Engineer: A tyrosine stands out at this site, set on a target strand with three hydrophobic binder side chains gathered against it. The target is prefoldin subunit 1 from Chlorellaceae.

Its sequence is: MAEEEKRQIARTLKQEYDEKQARLRNLEQQKRAVEASLRRAAFTAAQLDEMPEDVRTYRAVGKAYFLQPKSAIMGHLEEAVRGSDGELKKLSSSREALAKAADSLRGELTEVVASLRRG

The starting minibinder, 74 residues long, is: GPAVVVPPNGLRPADPEAQAAWLARQEARLRPFFPPKDVAEIREAFERAREQFPDFGGADDDEDSGLIVALPPS

Predicted complex (target, then binder):
């Protein structure tokens, strides 16, 4: 295999590695946003749960406010928590797969570069 | 206990100016429907939510905010 072919392989591996690293950073940002949203929903649900069952609970619909039962609001929050938890699991799985692929590419790149340096 | 606000639709990071504008719009929408005491309690709940979650509020648009408020019994 000619040395120029090895250099082209290295450039391709580097590009793929950089692309996966960029995607990893994006996934980590998404994970943080979903985790923050989950914490807010859970904290709010805990606060609302401590309030009496006869709380005056209102939902904004357009520019008006409509009375809603506490149980309906708790149901809404529970669905939000469940949705965020599911999203977090998906993002974690995608992150793990992408990190593994990036690590494999880094290993291949290291070998090709080492081969080129031996000369 | 104190009033509670539930995070609105589309919880997103917002710059402080956009957040303040969004909160001012929500307060203006509350005034026709709630007595001043309740509006003050909801405003305090907004401040508590902002302190706990710096990215609270700041939704893109004034369409349906989806805001939920819970007020203690009178």
């Amino acid at each position: 295999m000619a040395e120029e072919e090895k250099r082209q392989i290295a450039r391709t591996l580097k590009q793929e590695y950089d692309e996966k690293q960029a995607r990893l950073r994006n996934l980590e940002q998404q994970k943080r946003a979903v985790e923050a949203s989950l914490r807010r929903a859970a904290f709010t649900a805990a606060q609302l749960d401590e309030m009496p069952e006869d709380v005056r609970t209102y939902r904004a619909v357009g520019k008006a406010y409509f009375l809603q039962p506490k149980s309906a609001i708790m149901g809404h929050l529970e669905e939000a928590v469940r949705g965020s938890d599911g999203e977090l699991k998906k993002l974690s799985s995608s992150r793990e797969a992408l990190a593994k692929a990036a690590d494999s590419l880094r290993g291949e790149l290291t070998e090709v570069v080492a081969s080129l340096r031996r000369g | 206990g104190p009033a509670v606000v539930v995070p609105p639709n589309g919880l997103r990071p917002a710059d402080p100016e956009a957040q303040a504008a969004w909160l001012a719009r929500q307060e203006a929408r509350l005034r026709p429907f709630f007595p001043p005491k309740d509006v003050a309690e909801i405003r305090e709940a907004f401040e508590r939510a902002r302190e706990q979650f710096p990215d609270f509020g700041g939704a893109d648009d004034d369409e349906d905010s989806g805001l939920i408020v819970a007020l203690p019994p009178s």

How do they meet?

Analyst: The structures and binding outcomes here are all computer predictions, with nothing measured. That tyrosine is the target's Tyr65. Beside it, the binder's second strand pairs with the target strand from Arg56 to Ala60, while the binder's first strand lies along the target helix bearing Arg40 and Thr44. Mutations always refer to the binder, and residues with three-letter names are the target's unless I say otherwise. Each mutant is compared with the reference, the best design so far.

Engineer: What happens with N9R/E63I?

Analyst: Both sit in loops, where the asparagine has no stable contact and the glutamate only grazes Gly62. The mutant is predicted to bind worse. The arginine brushes Ser37 and the isoleucine Gly62, while binder Val69 loses its packing against Tyr58. The new side chains seem to offer little to offset that loss.

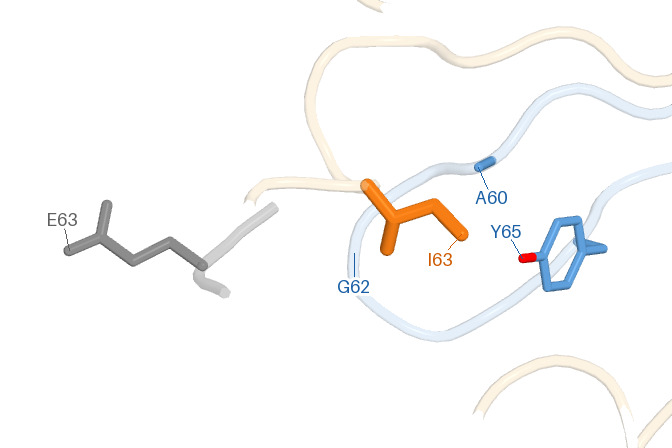
E63I near target Ala60, Gly62 and Tyr65, with the old binder overlaid on the new pose, the old side chain gray, the new one orange and target residues blue. Only one of the repeated predictions is pictured each time, with dashes for its possible hydrogen bonds; some don't hold up in repeat predictions, and the text doesn't count them.

Engineer: And F34W/V69Y/L71W?

Analyst: All three original residues lean on Tyr58. The loop phenylalanine also meets Tyr65, and the two strand residues form backbone hydrogen bonds with Tyr58 and Arg56. This is a far poorer predicted binder, with no reliable placement on the target. Three larger aromatics may overcrowd Tyr58.

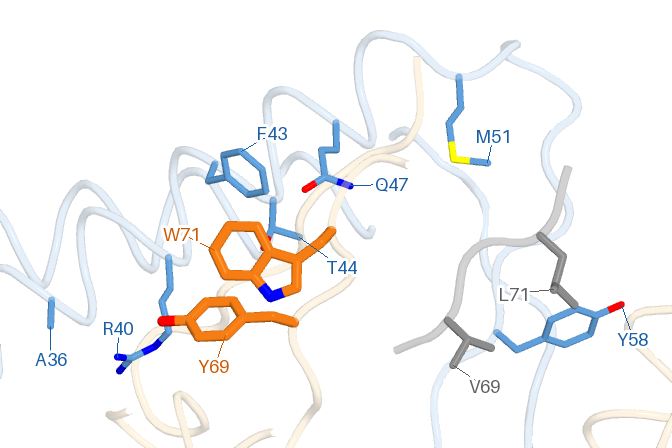
L71W and V69Y overlaid on the earlier pose, with target residues including Met51 and Tyr58.

Engineer: What about R29L/F33W/F53Q?

Analyst: In the first helix, the arginine skims Gly62, Lys63 and Tyr65, and binder Phe33 rests against Lys63, Ala64 and Tyr65. Binder Phe53, in a loop, covers Arg39, Arg40 and Phe43. The mutant is predicted to bind much worse. No dependable pose emerges, though losing the ring against Phe43 is one plausible cost.

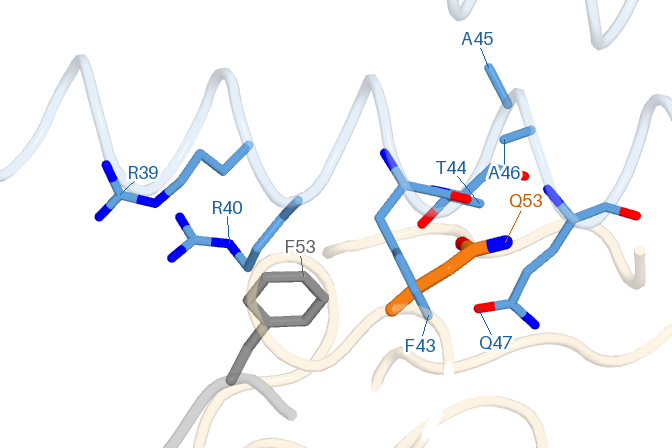
F53Q overlaid on the earlier pose, beside target Arg39, Arg40 and Phe43.

Engineer: How does F53L/E63A/P72V fare?

Analyst: It replaces that same loop phenylalanine, the glutamate near Gly62, and a proline that touches Met51 and hydrogen-bonds through its backbone to Arg56. It is a poorer predicted binder, and its placement is uncertain. Leucine lacks the flat aromatic face and valine lacks proline's rigidity, so either might matter.

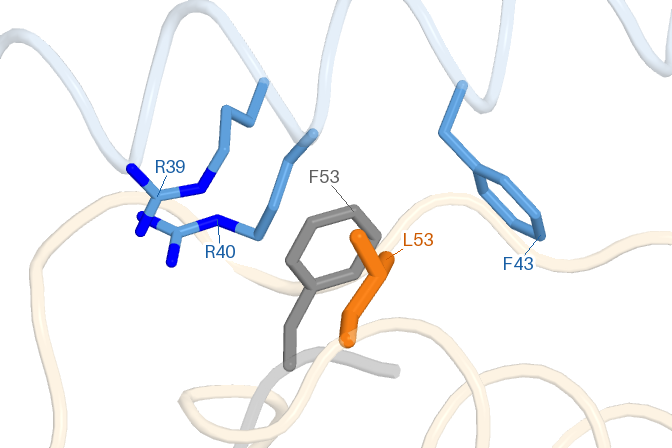
F53L with target Arg39, Arg40 and Phe43.

Engineer: What does L30Y/I68K/L71I do?

Analyst: The helix leucine contacts Tyr65, the strand isoleucine lies against Arg59 and Ile73, and the strand leucine against Arg56 and Tyr58. Predicted binding is far worse, without a trustworthy pose. Lysine beside Arg59 could bring charge repulsion, but its effect is not isolated.

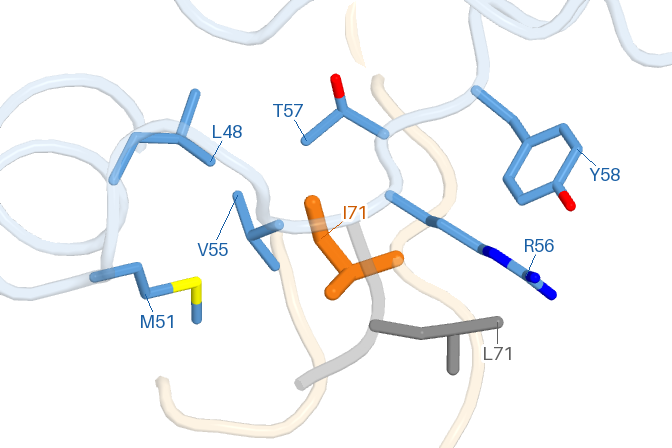
L71I with target Val55, Arg56 and Tyr58.

Engineer: And V6T/P8L/V69I?

Analyst: Binder Val6, in the first strand, touches Thr44 and Leu77, and the loop proline has no lasting contact. Binder Val69 pairs with Tyr58 and rests against it. This mutant is predicted to bind better and becomes the reference.

The threonine hydrogen-bonds to Thr44 and touches Arg40. The leucine reaches Ala41 and Leu77, while its backbone bonds to Ser37 and Arg40. The isoleucine keeps the strand pairing and extends to Tyr65. Elsewhere, binder Pro7 gains a backbone bond to Arg40, and binder Asp55 gains a salt bridge to Arg39, which binder Phe53 releases. Added hydrogen bonds and fuller hydrophobic packing probably help, though no single mutation can take the credit.

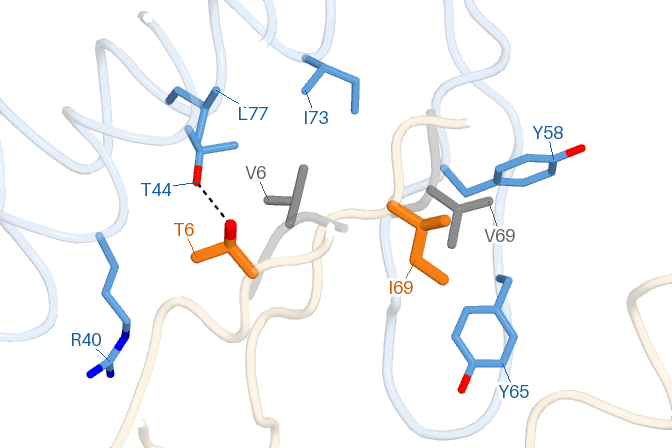
V69I and V6T with target Arg40, Thr44, Tyr58 and Tyr65.

Engineer: With those three carried forward, what about V4A/F53S/L67K?

Analyst: The first-strand valine touches Gln47, the phenylalanine meets Phe43, and the leucine pairs its backbone with Ala60. The result is a much poorer predicted binder with no settled pose. Shrinking two side chains may strip packing from the target helix.

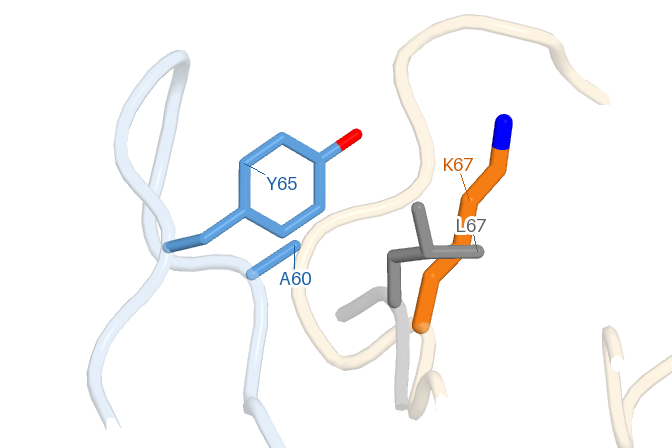
L67K with target Ala60 and Tyr65.

Engineer: What comes of N9W/F33P/D38R?

Analyst: The asparagine's backbone now bonds to Arg40, the phenylalanine contacts Ala64 and Tyr65, and the second-helix aspartate forms a salt bridge with Arg56. This is predicted to bind far worse and cannot be placed reliably. Proline could disturb the first helix, and the charge reversal could repel Arg56.

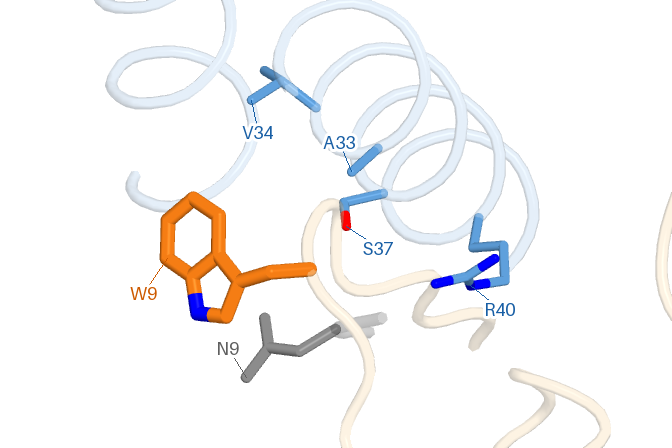
N9W overlaid on the earlier pose, near target Ala33, Ser37 and Arg40.

Engineer: And L8E/L30M/P72Y?

Analyst: Binder Leu8 lies against Ala41 and Leu77 with backbone bonds to Ser37 and Arg40. The helix leucine meets Tyr65, and the proline bonds to Arg56. The mutant is predicted to bind worse. Glutamate trades those position 8 contacts for His76, and the salt bridge to Arg39 disappears. Methionine retains Tyr65, and tyrosine adds Met51 and Pro52, so I suspect the charge introduced at a hydrophobic patch.

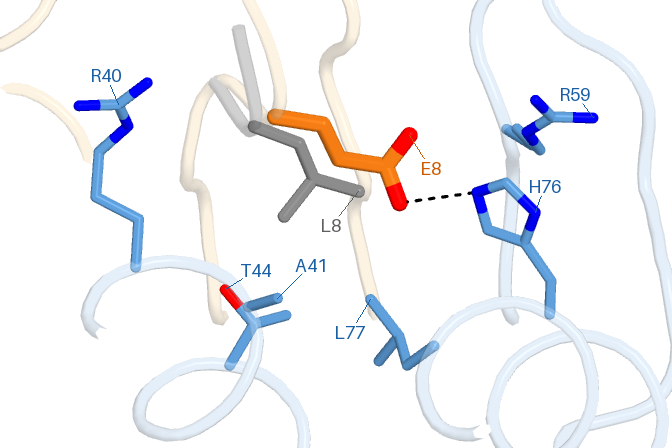
L8E with target Ala41, His76 and Leu77.

Engineer: How about L11Y/L30V/F56L?

Analyst: The loop leucine touches Ala33, the helix leucine Tyr65, and the loop phenylalanine just grazes Arg40. It is a far poorer predicted binder, lacking a credible pose. Tyrosine may be too bulky near Ala33, or valine too short to reach Tyr65.

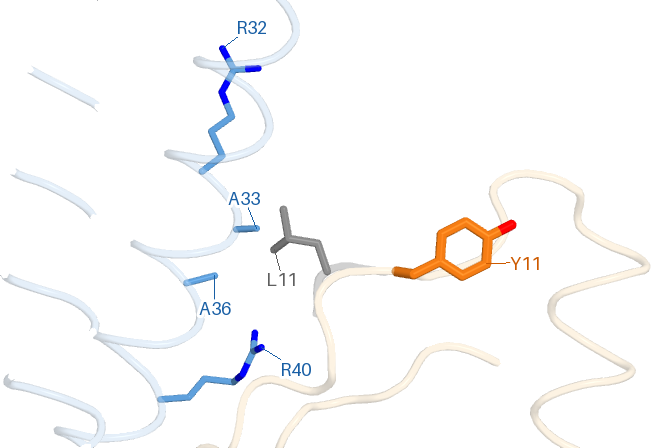
L11Y overlaid on the earlier pose, near target Arg32, Ala33 and Ala36.

Engineer: What is the prediction for L11W/F34Y/L71Y?

Analyst: The originals contact Ala33, the Tyr58 and Tyr65 pair, and Arg56, respectively. Binding is predicted to be much worse, and the arrangement is unresolved. Every replacement is larger, which suggests crowding.

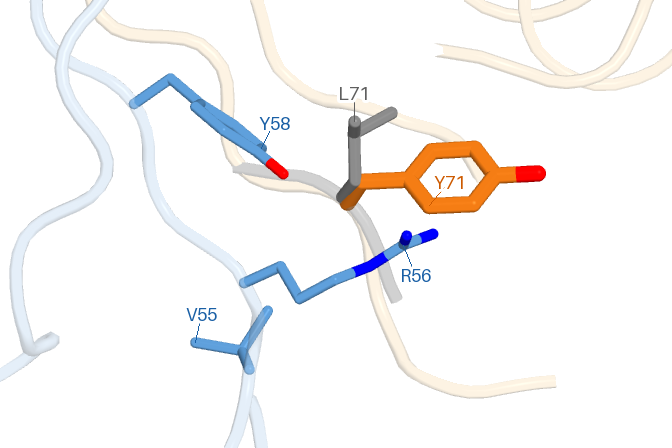
L71Y with target Val55, Arg56 and Tyr58.

Engineer: And for P7Y/F33D/I69K?

Analyst: The proline's backbone bonds to Arg40. The phenylalanine and isoleucine both meet Tyr65, and also Ala64 and Tyr58, respectively. This mutant is a far poorer predicted binder with no convincing pose. Burying two charges around Tyr65 would probably be costly.

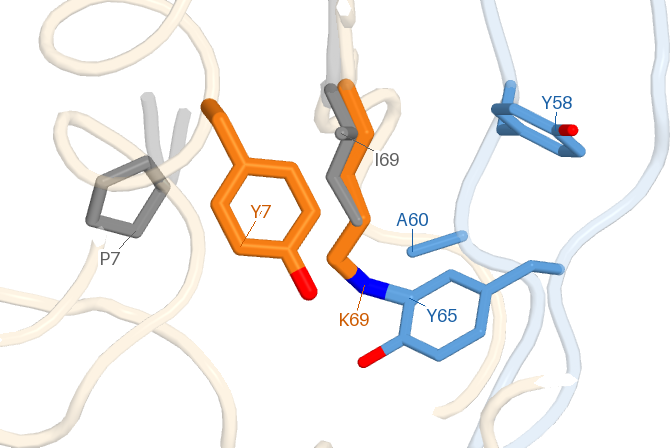
I69K and P7Y, with target Tyr58, Ala60 and Tyr65 drawn.

Engineer: What about L67I/I69V?

Analyst: These strand residues pair with Ala60 and Tyr58, and the isoleucine touches both target tyrosines. The mutant is predicted to bind far worse, with no reliable pose. Valine at 69 is tolerated in the starting design, so branching near the backbone at 67 may contribute. The contacts don't explain so large a drop.

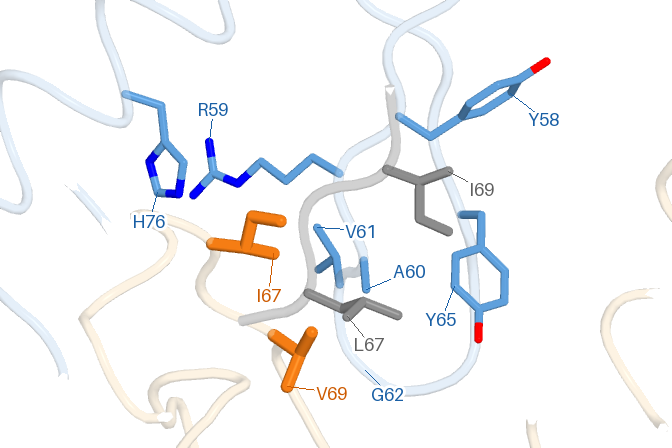
I69V and L67I overlaid on the earlier pose, with target Tyr58, Ala60 and Tyr65.

Engineer: How does D38P/A70D/S74D compare?

Analyst: The aspartate bridges to Arg56, the strand alanine sits against Met51, and the terminal serine brushes Arg56. It is a much poorer predicted binder, with uncertain geometry. Losing the salt bridge, putting proline in a helix and setting a charge against methionine could each hurt.

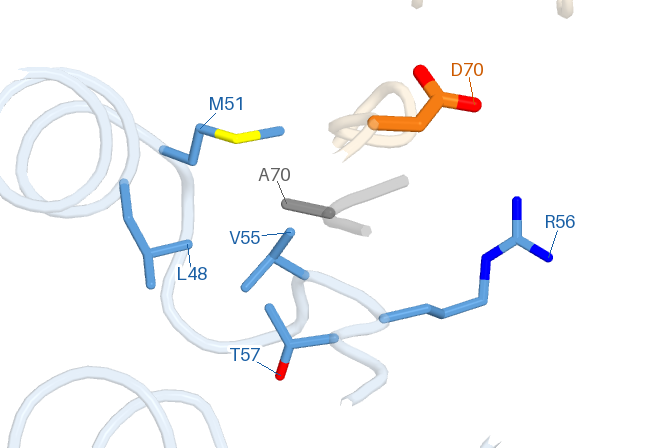
A70D overlaid on the earlier pose, near target Leu48, Met51 and Val55.

Engineer: And F33M/L71A?

Analyst: The phenylalanine lies against Ala64 and Tyr65, and the leucine meets Arg56 through both backbone and side chain. Predicted binding is far worse, and no clear pose forms. Both replacements are nonpolar, so shape and size probably matter as well as hydrophobicity.

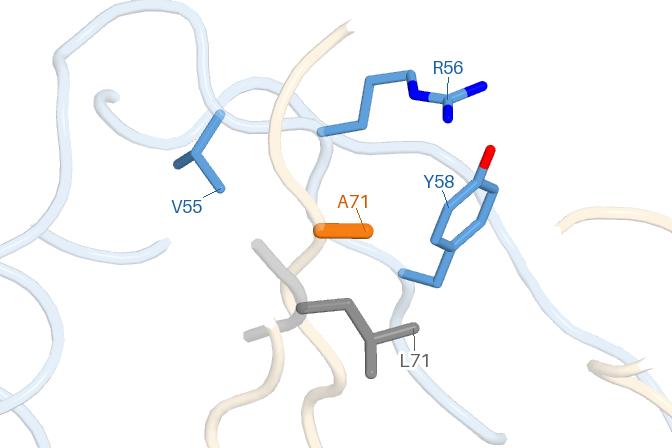
L71A with target Val55, Arg56 and Tyr58.

Engineer: What happens with L11Q/F33H/L71M?

Analyst: Those same two residues change, along with the leucine on Ala33. This is predicted to bind much worse. Glutamine finds no stable partner, histidine keeps Tyr65 and bonds to the Lys63 backbone, and methionine preserves the Arg56 contacts. The binder also loses its bond to Ser37, its bridge to Arg39 and its packing on Val55, suggesting a widespread loosening.

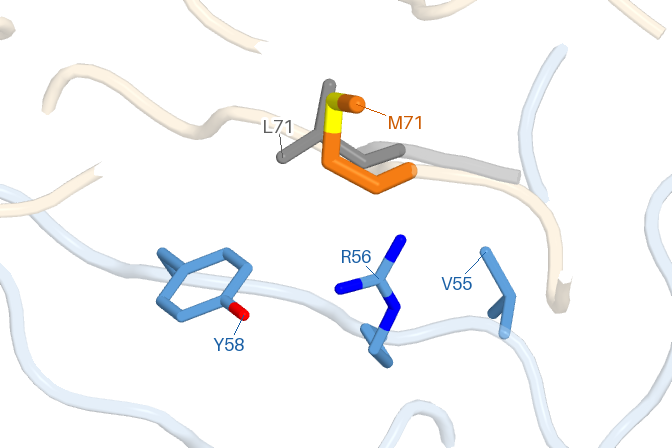
L71M with target Val55, Arg56 and Tyr58.

Engineer: And with I68W/A70Q?

Analyst: On the second strand, the isoleucine contacts Arg59 and Ile73, and the alanine Met51. The mutant is a far poorer predicted binder without a dependable placement. Alternate strand residues point the same way, so both larger side chains may push into the target and disrupt pairing.

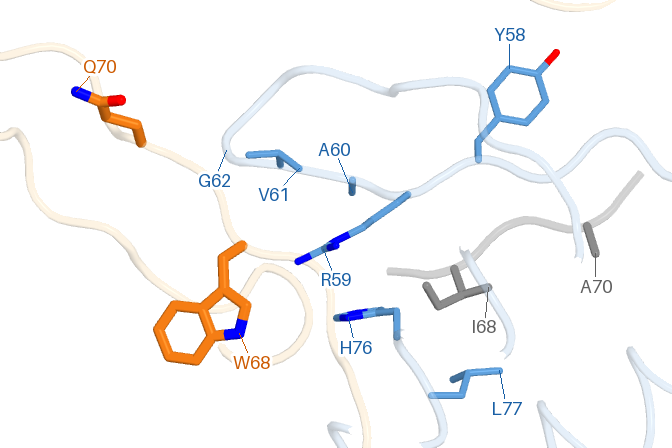
I68W and A70Q overlaid on the earlier pose, with target Tyr58, Arg59 and Leu77.

Engineer: What does V5A/L11G do?

Analyst: The first-strand valine has no persistent contact, and the leucine rests on Ala33. This is a better predicted binder, so both mutations join the reference. The alanine still has no steady partner, while glycine lightly touches Arg32, Ala33, Ala36 and Arg40. Binder Phe53 regains Arg39. A small, flexible residue may let the loop settle against the helix. That fits the results with tyrosine, tryptophan and glutamine there, although no mutant isolates position 11.

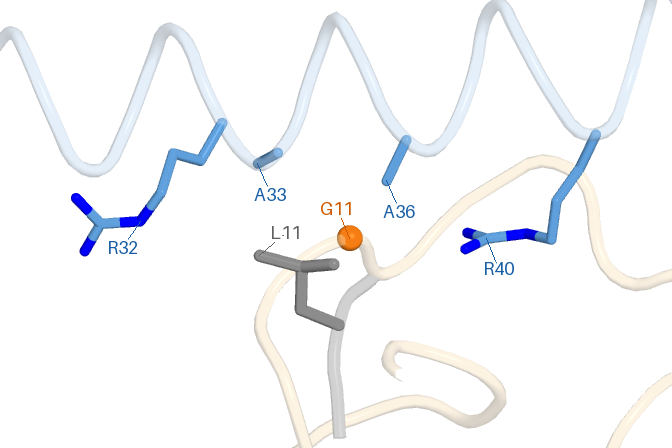
L11G with target Arg32, Ala33, Ala36 and Arg40.

Engineer: From that reference, what about V4L/A14V?

Analyst: The valine touches Gln47, and the loop alanine has no regular contact. The mutant is predicted to bind far worse. The new valine stays unengaged, but leucine makes a backbone bond to Thr44. Binder Ala5 now meets Thr44, and binder Leu8 lies against Ser37 and Ala80. Meanwhile binder Thr6 loses its Thr44 bond and Arg40 packing, and binder Pro7 its Arg40 bond. The first strand appears to shift into a less favorable position.

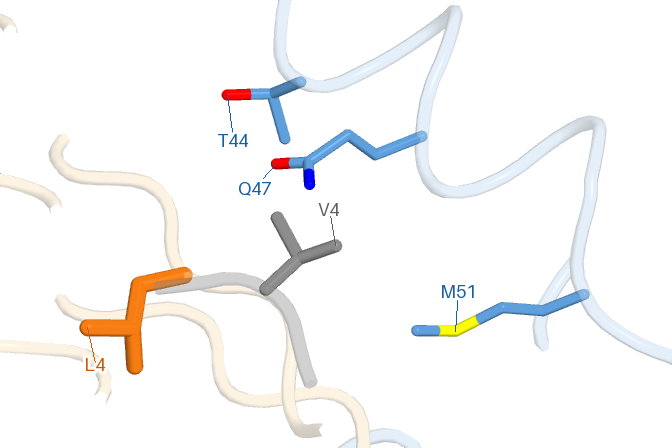
V4L with target Thr44, Gln47 and Met51.

Engineer: Which design comes out best overall?

Analyst: The one carrying V5A/V6T/P8L/L11G/V69I. It is predicted to bind far better than the start, and its interface is modelled with confidence.

Its sequence is: GPAVATPLNGGRPADPEAQAAWLARQEARLRPFFPPKDVAEIREAFERAREQFPDFGGADDDEDSGLIIALPPS

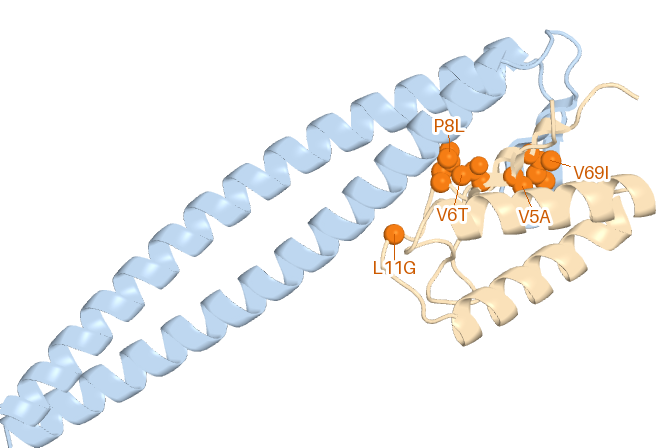
The whole final complex, with the target pale blue, the binder pale orange and side chains that differ from the start as orange spheres.

Engineer: So what does this target want from a binder?

Analyst: The predictions favor a binder strand at positions 67 to 71 that pairs with Ala60, Tyr58 and Arg56, with leucines at its ends, isoleucines at 68 and 69, and a small alanine at 70. Binder Leu30, Phe33 and Phe34 supply hydrophobic cover for Tyr65, and an acid at 38 meets Arg56.

Along the target helix, they favor valine at binder position 4, a hydrogen-bonding threonine at 6, leucine at 8 and glycine at 11, with the backbone of 7, 9 and 10 bonding to Arg40. Phenylalanine at 53 covers Phe43, and aspartate at 55 offers Arg40 a countercharge.

They disfavor extra bulk on the pairing strand, charges at hydrophobic contacts, prolines in the helices and replacement of the interface phenylalanines. Because the mutations come in groups, each single-position preference remains an inference.